The target is the methylated-DNA-[protein]-cysteine S-methyltransferase DNA binding domain-containing protein from Katanobacteria.

Target sequence: MIKKKVLKIVQMIPYGKVASYGQVALMAGIPRGARMVGQILRNTEEDILAGMDDLPWWRVINNAGRISIKGTKYHTPLMQKEKLAAEGIEVKDDLTFDIEKYRFRPSPDQLGKMGLDDKFIDLMVEKFFI

Starting nanobody (VHH), numbered sequentially along the chain: QVQLVESGGGLVQPGRSLRLSCAASGYTLSSSSSAWYRQAPGKQRELVASITILDITDYADSVKGRFTISRDNGKNTVYLQMNSLKPEDTAVYYCNVGNGAYWGQGTQVTVSS

Predicted starting complex, target first:
Amino acid sequence: MIKKKVLKIVQMIPYGKVASYGQVALMAGIPRGARMVGQILRNTEEDILAGMDDLPWWRVINNAGRISIKGTKYHTPLMQKEKLAAEGIEVKDDLTFDIEKYRFRPSPDQLGKMGLDDKFIDLMVEKFFI
Amino acid sequence: QVQLVESGGGLVQPGRSLRLSCAASGYTLSSSSSAWYRQAPGKQRELVASITILDITDYADSVKGRFTISRDNGKNTVYLQMNSLKPEDTAVYYCNVGNGAYWGQGTQVTVSS
């Protein structure tokens, strides 16, 4: 199920690192799936309330390094900024930061261990890790 | 119910070593990332070291080369090996697991000549 795979990928993003929606999508085997990842994370707020406390949703950001969520009762732009700051990511008052300083960049071998298909490993490195 | 039992803190002289342990129950440490934070008096809590489920580690610049985070999945325990301790390492050290979800109560480390 694609939702389950997306959430598993998000679980693998380290403290103090971020991944773009496009990175998460590609790791889940969905090229061009950034919008779908965003939709999955918005819909997962009910699952977090139901005991999925350990999902680091705040580590997923747009590729420009801007906090762009509209916010809900439980997932707000300020909360995302605060959670990132607690992990050492300096978010400016305009809700931006240098994403390249904090981008999660696993090696090709590590991407393989995350379950990323070989055809997507080279694309991931080329598209996001230059 | 998630419980984190931290141990290994204490008073030591500069240059000595300590090993902190954080044993988890009610949560499987291999399912997420874990971290150690510290908070010195009058300062904000800071991330010291982290480890992912793929054993990718990272460290604050002030502790690189001196501290090592590790995890034993069989014992469901995360460790912080602290070598070459300095007075500026004096703080309450907190275990954090579940990608930020669960905090230990903290253990005091005091480095004093």
């Amino acid at each position: 199920m694609i939702k389950k795979k997306v959430l598993k990928i998000v679980q693998m993003i380290p403290y103090g690192k971020v991944a773009s929606y496009g990175q998460v999508a590609l790791m889940a085997g969905i090229p061009r799936g950034a919008r779908m990842v965003g939709q999955i994370l918005r819909n997962t707020e009910e699952d977090i309330l139901a005991g999925m406390d350990d999902l680091p949703w705040w580590r997923v950001i747009n590729n420009a390094g801007r906090i762009s969520i509209k916010g809900t009762k439980y997932h707000t732009p300020l909360m995302q900024k605060e959670k990132l700051a607690a992990e050492g990511i300096e978010v400016k008052d305009d809700l931006t930061f240098d994403i390249e300083k904090y981008r999660f960049r696993p090696s090709p071998d590590q991407l393989g261990k995350m379950g990323l298909d070989d055809k997507f490993i080279d694309l991931m490195v080329e598209k996001f890790f230059i | 119910q998630v419980q984190l039992v931290e141990s290994g803190g204490g008073l030591v002289q500069p240059g000595r070593s300590l090993r902190l342990s954080c044993a988890a129950s009610g949560y499987t440490l291999s399912s997420s990332s874990s971290a150690w934070y510290r908070q010195a008096p009058g300062k904000q809590r800071e991330l010291v070291a982290s480890i992912t489920i793929l054993d990718i580690t990272d460290y604050a610049d002030s502790v690189k080369g001196r501290f090592t985070i590790s995890r034993d999945n069989g014992k469901n325990t995360v460790y912080l090996q602290m070598n070459s301790l300095k007075p500026e390492d004096t703080a309450v050290y907190y275990c954090n697991v579940g990608n930020g979800a669960y905090w230990g109560q903290g253990t005091q480390v005091t480095v004093s000549s």

All structures and outcomes here come from a structural model, so they are plausible predictions that no measurement has checked.

The first design makes the swap G100->L in the binder's CDR3, where the glycine backbone hydrogen-bonds to target Y15. It ranks far worse than the start, which remains the working design. The model finds no reliable placement for the variant, so there are no new contacts to read. Glycine allows backbone shapes that leucine disfavors, and the loop may need that freedom in this setting.

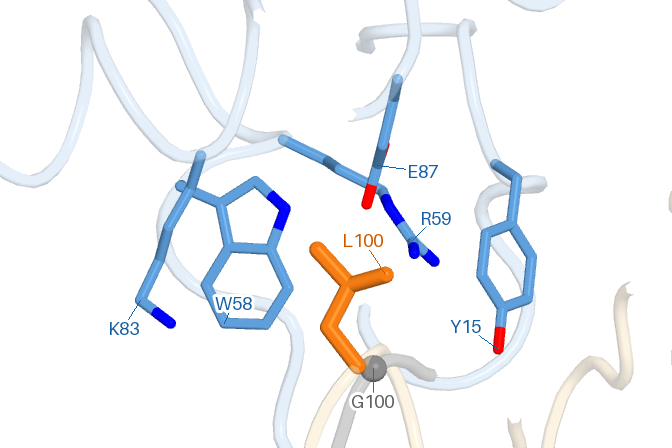
G100->L laid onto the earlier design's pose, with the old residue in gray, the new one in orange, and target Y15, W58, R59, K83 and E87 in blue. Only one of the repeated predictions is pictured each time, with dashes for its possible hydrogen bonds; a bond that most other predictions lack is treated as absent in the text.

Next is L54->F in CDR2, where the leucine rests against target M114. This design ranks worse and is set aside. The phenylalanine lies against target M12 instead, while binder I53 loses M12 and binder I56 loses target F104. The larger ring seems to make its contact at its neighbors' expense.

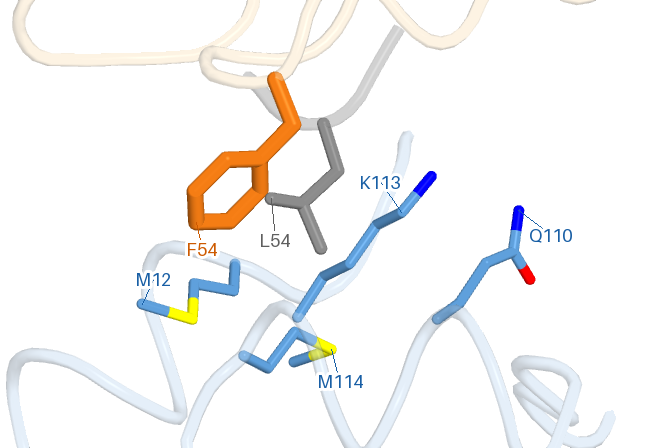
L54->F beside target M12, Q110, K113 and M114.

I56->F + D58->N changes two CDR2 positions. Binder I56 sits against target F104 and Q110, and binder D58 only grazes target K17. The pair ranks better and becomes the working design. F56 contacts target Q110 and M114, and N58 lightly brushes target P14 and K17. Elsewhere, binder S33 gains a backbone hydrogen bond to target Y15, binder L54 reaches target K113, and binder N99 meets target W58. An aromatic ring may cover this helical patch more fully than isoleucine does, although the effects of the two swaps cannot be separated.

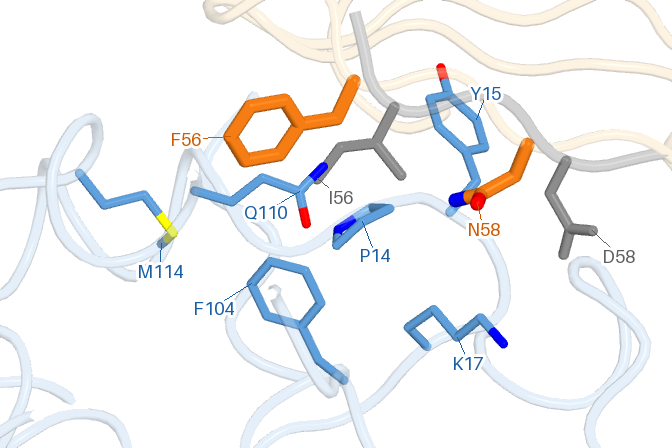
I56->F + D58->N with target P14, Y15, K17, F104, Q110 and M114.

In CDR3, N96->M + N99->Y replaces two asparagines. Binder N96 lies against target Y15 and hydrogen-bonds to it. Binder N99 hydrogen-bonds to target Q11, R59, Y15 and the D54 backbone, and rests on target P56 and W58. The result ranks far worse, and both asparagines stay. No dependable pose emerges. A small amide can donate and accept hydrogen bonds in a tight space, and the bulkier replacements probably cannot reproduce that network, though either swap alone could be responsible.

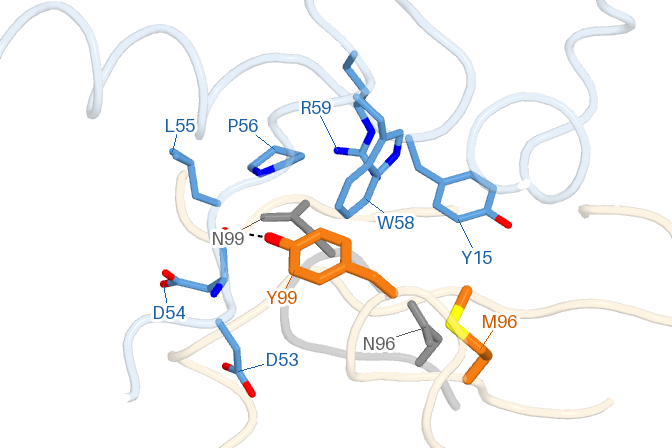
N96->M + N99->Y among target Y15, D54, P56, W58 and R59.

S33->D + S50->Y alters two binder serines that touch target Y15: S33 in CDR1, which also bonds to it through the backbone, and S50 in CDR2. Against the working design, this ranks far worse and is dropped. The model cannot place the binder with confidence. Small side chains likely leave room for the target's tyrosine, and a partly buried charge or an added ring could spoil that fit.

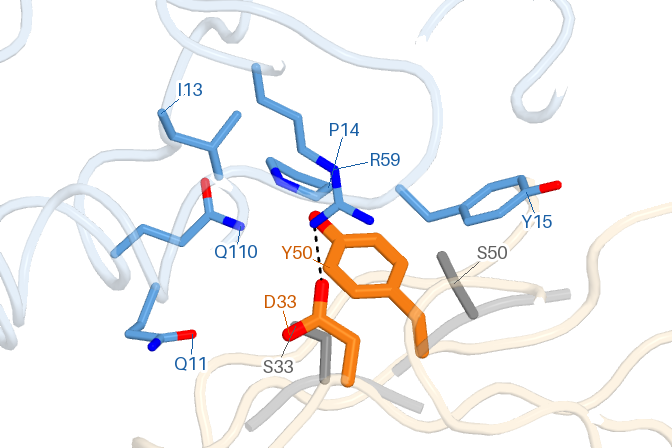
S33->D + S50->Y near target Q11, I13, P14 and Y15.

The next design is S34->F + L54->F. Binder S34 in CDR1 has only marginal contact with target Y15, while binder L54 now lies against target M12, K113 and M114. It ranks far worse, so neither swap is kept. F34 still hardly meets Y15, and F54 shifts to target K8 and M12. Binder T52, F56 and N58 pick up contacts, but binder Y27 loses its hydrogen bond and packing with target D54, and binder S33 loses its bond to Y15. Bulk at position 34 may distort CDR1, although the swap at 54 could share the blame.

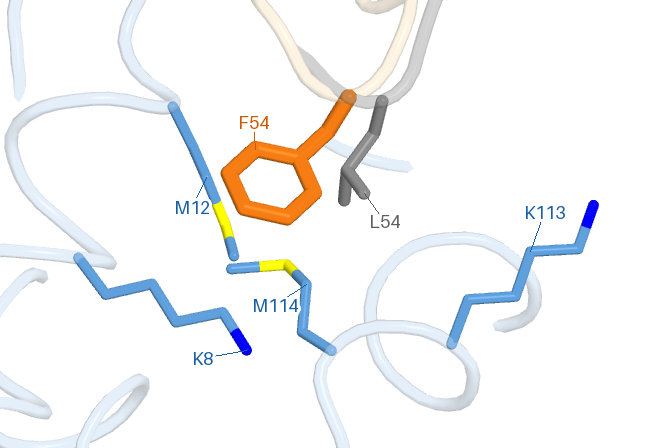
L54->F with target K8, M12, K113 and M114.

F56->H + V97->K pairs a CDR2 swap with one in CDR3. Binder F56 leans on target Q110 and M114, and binder V97 just brushes target Y15. This combination ranks far worse, leaving the working design unchanged. Without a trustworthy pose, the cause is uncertain. Histidine is smaller and more polar than phenylalanine and may suit the methionine patch poorly, while lysine at 97 may unsettle the base of the loop.

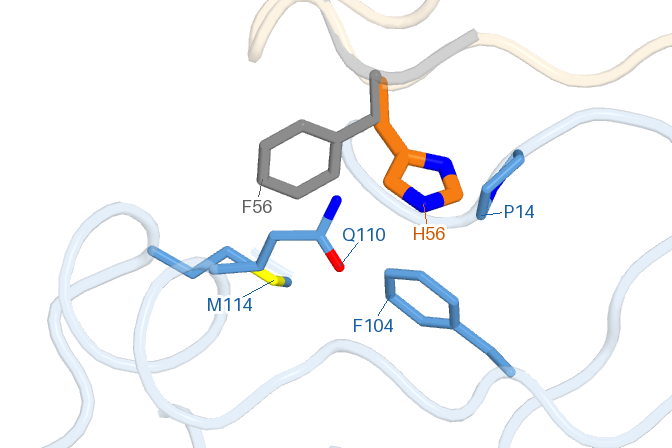
F56->H laid onto the earlier design's pose, with target P14, F104, Q110 and M114.

G100->L is now made on the working design that carries F56 and N58. As before, the glycine backbone hydrogen-bonds to target Y15. Here the swap ranks better and is carried forward. L100 fits against target Y15, W58, K83 and E87, while binder L54 gives up target K113. Leucine plausibly fills a space lined by aromatic rings and the nonpolar stems of charged side chains. The same swap ranks far worse on the starting sequence, so its value depends on the CDR2 changes, which perhaps steady the pose enough for CDR3 to accept a larger residue.

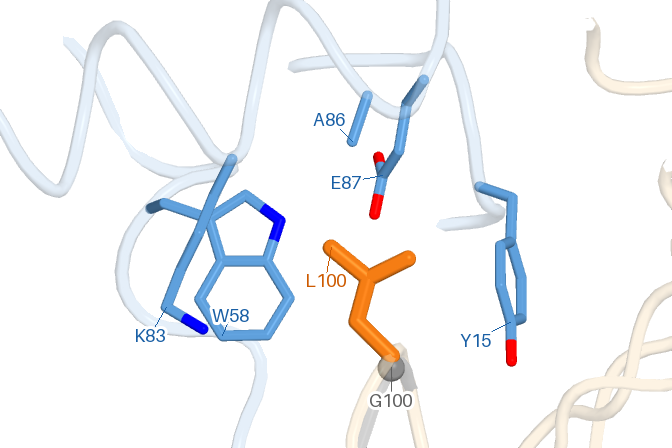
G100->L among target Y15, W58, K83, A86 and E87.

With S32->H + Y102->K, the changes fall in CDR1 and CDR3. Binder S32 skims target Q11 and D54, and binder Y102 hydrogen-bonds to target D53. The design ranks far worse and is discarded. No convincing complex is predicted, even though lysine might seem a natural partner for the nearby aspartates. Crowding by histidine or loss of the tyrosine could be the cause, but there are no contacts to decide between them.

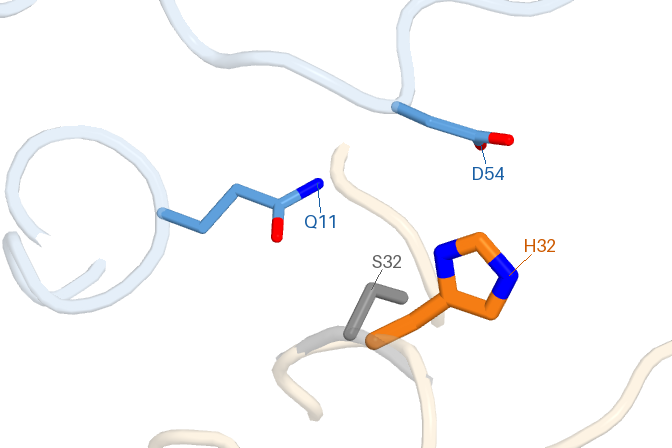
S32->H beside target Q11 and D54.

I53->K + G98->N + A101->K follows. Binder I53 rests on target M12, binder G98 grazes target Y15 and D54, and binder A101 grazes target D53. Together the swaps rank worse, and the working design stands. Neither lysine holds a steady target contact, and N98 only brushes target Y15, D53 and D54. Hydrogen bonds disappear from binder Y27, N99 and Y102 to target D54, Q11 and D53, respectively. The swaps appear to disturb this polar edge of the interface while adding little of their own.

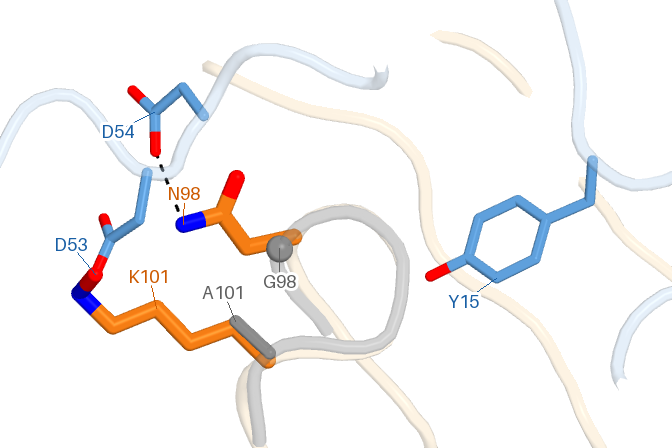
G98->N + A101->K near target Y15, D53 and D54.

L54->F is then made alone, with L100 in place. The leucine at 54 contacts target M12 and M114. This design ranks far worse and is not kept. F54 touches target K8 and M12 but leaves M114. Losing the link between the methionines may matter, though so small a change in contacts does not fully explain so large a drop.

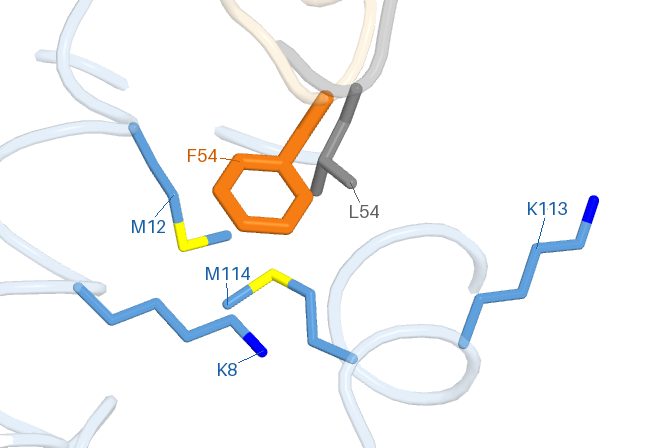
L54->F shown with target K8, M12, K113 and M114.

L54->F + A101->K starts from the same working design, with binder L54 on target M12 and M114 and binder A101 just reaching target D53. It ranks worse, so the working design holds. F54 again sits on target K8 and M12. K101 forms a salt bridge with target D53, while binder Y102 loses its hydrogen bond to that residue. Binder S50 gains a bond to the target Y15 backbone, and binder T52 and F56 both meet M12. The lysine seems to soften the cost of F54, but its salt bridge replaces an existing interaction, and the ring still misses M114.

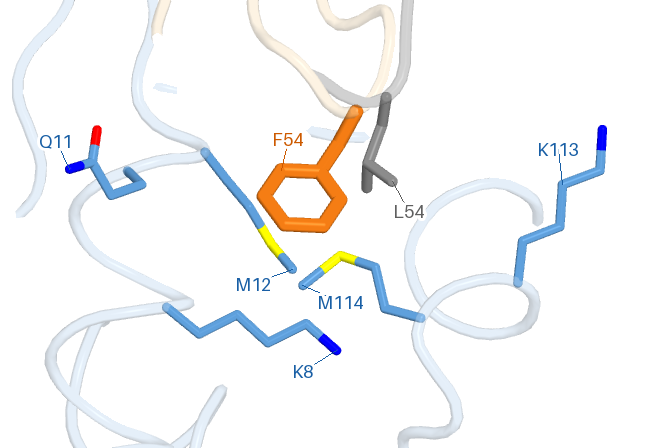
L54->F near target K8, Q11, M12, K113 and M114.

Next comes I53->K + L54->F + A101->K. In the working design, binder I53 touches target M12, binder L54 spans target M12 and M114, and binder A101 is in faint contact with target D53. This design ranks better, and all three swaps enter the working design. K53 lies along target Q11, and F54 now reaches target K8, Q11, M12 and M114 together. Binder T52 and F56 also gain M12, and binder S50 bonds to the target Y15 backbone. K101 has no lasting contact, binder Y102 loses its bond to target D53, and binder N99 loses its bond to target Q11 and its packing against target R59.

Only I53->K separates this design from the previous one, so that swap makes the difference in this background. A likely reading is that replacing a branched isoleucine on M12 with a flexible lysine lets the ring settle across both methionines. K53 is not helpful in every setting, since it also appears in the worse-ranking design that has L54 and N98.

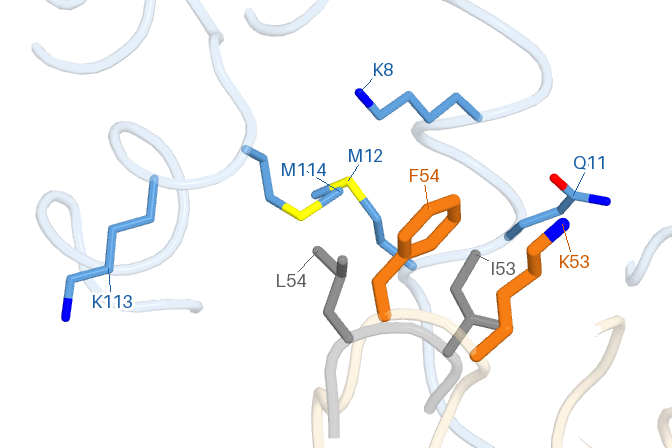
I53->K + L54->F with target K8, Q11, M12, K113 and M114.

T57->F changes a CDR2 residue that only skims target P14. The ranking is essentially unchanged, and the working design keeps its threonine. F57 makes the same glancing contact, which suggests that this side chain points mostly away from the target and that extra bulk has nothing to engage.

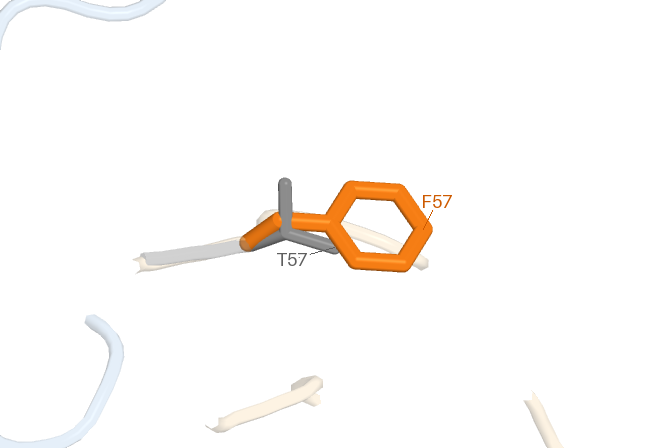
T57->F on the binder, with no target residue close enough to be drawn.

F56->Y adds a hydroxyl to a binder ring that now sits among target M12, F104, P106, Q110, L111 and M114. The tyrosine version ranks worse, so F56 stays. Y56 loses target P106 and L111, and binder F54 comes off target M114. This largely nonpolar pocket probably accommodates the hydroxyl poorly, shifting the ring and its neighbor.

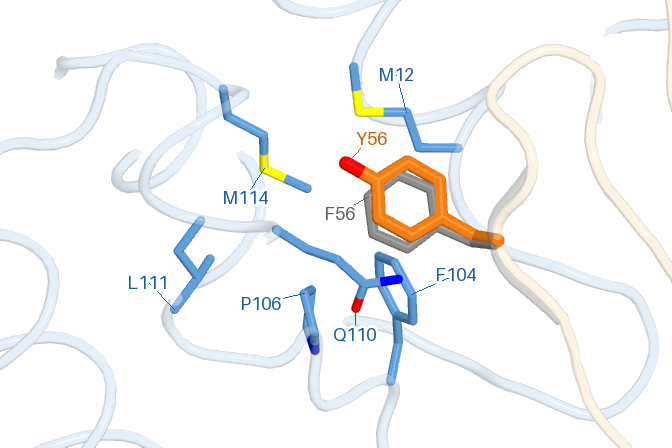
F56->Y among target M12, F104, P106, Q110, L111 and M114.

The best design overall carries I53->K + L54->F + I56->F + D58->N + G100->L + A101->K. It ranks far better than the start, and its interface is predicted with confidence.

Final sequence: QVQLVESGGGLVQPGRSLRLSCAASGYTLSSSSSAWYRQAPGKQRELVASITKFDFTNYADSVKGRFTISRDNGKNTVYLQMNSLKPEDTAVYYCNVGNLKYWGQGTQVTVSS

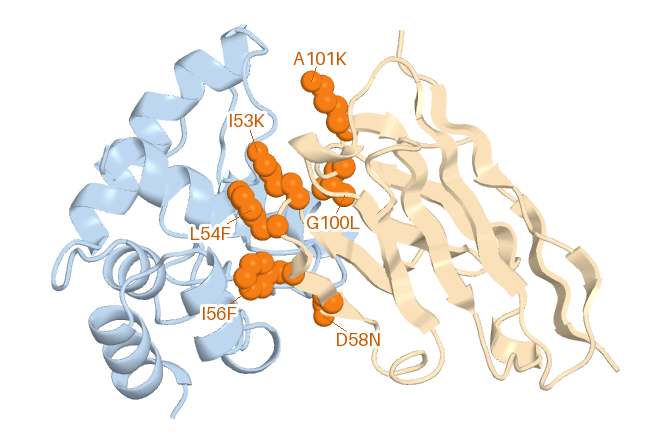
The whole final complex, with the target in pale blue, the binder in pale orange, and the side chains that differ from the start as orange spheres.

The predictions favor a binder that encloses target Y15. Binder S33, A35, Y37, L47, S50, N96 and L100 surround it, while S50 and N58 hydrogen-bond to its backbone. Small side chains appear to suit binder positions 33 and 50, and asparagines suit 96 and 99, with N99 bonding to target R59 and the target D54 backbone. Leucine at 100 extends the packing to target W58, K83, A86 and E87, but is favored only once F56 and N58 are present.

The other main site is the nonpolar patch formed by target M12, F104, P106, L111 and M114. Here the model prefers phenylalanine to tyrosine at binder 56. It favors phenylalanine at binder 54 only in the design with lysine at 53, where the ring reaches both methionines. At the acidic edge, binder Y27 and S32 hydrogen-bond to target D54, whereas binder K101 is carried along without a steady contact.

The predictions argue against bulk or charge at the serines around target Y15, replacement of the CDR3 asparagine pair, and polar rings at binder 56. Designs with larger residues at binder 32, 34, 97 or 98, or lysine at 102, also rank worse, though none of those swaps is tested alone. Adding positive charge near target D53 and D54 is no dependable route to better predicted binding, and larger hydrophobic side chains are favored only where the rest of the binder lets them reach the target's nonpolar surfaces.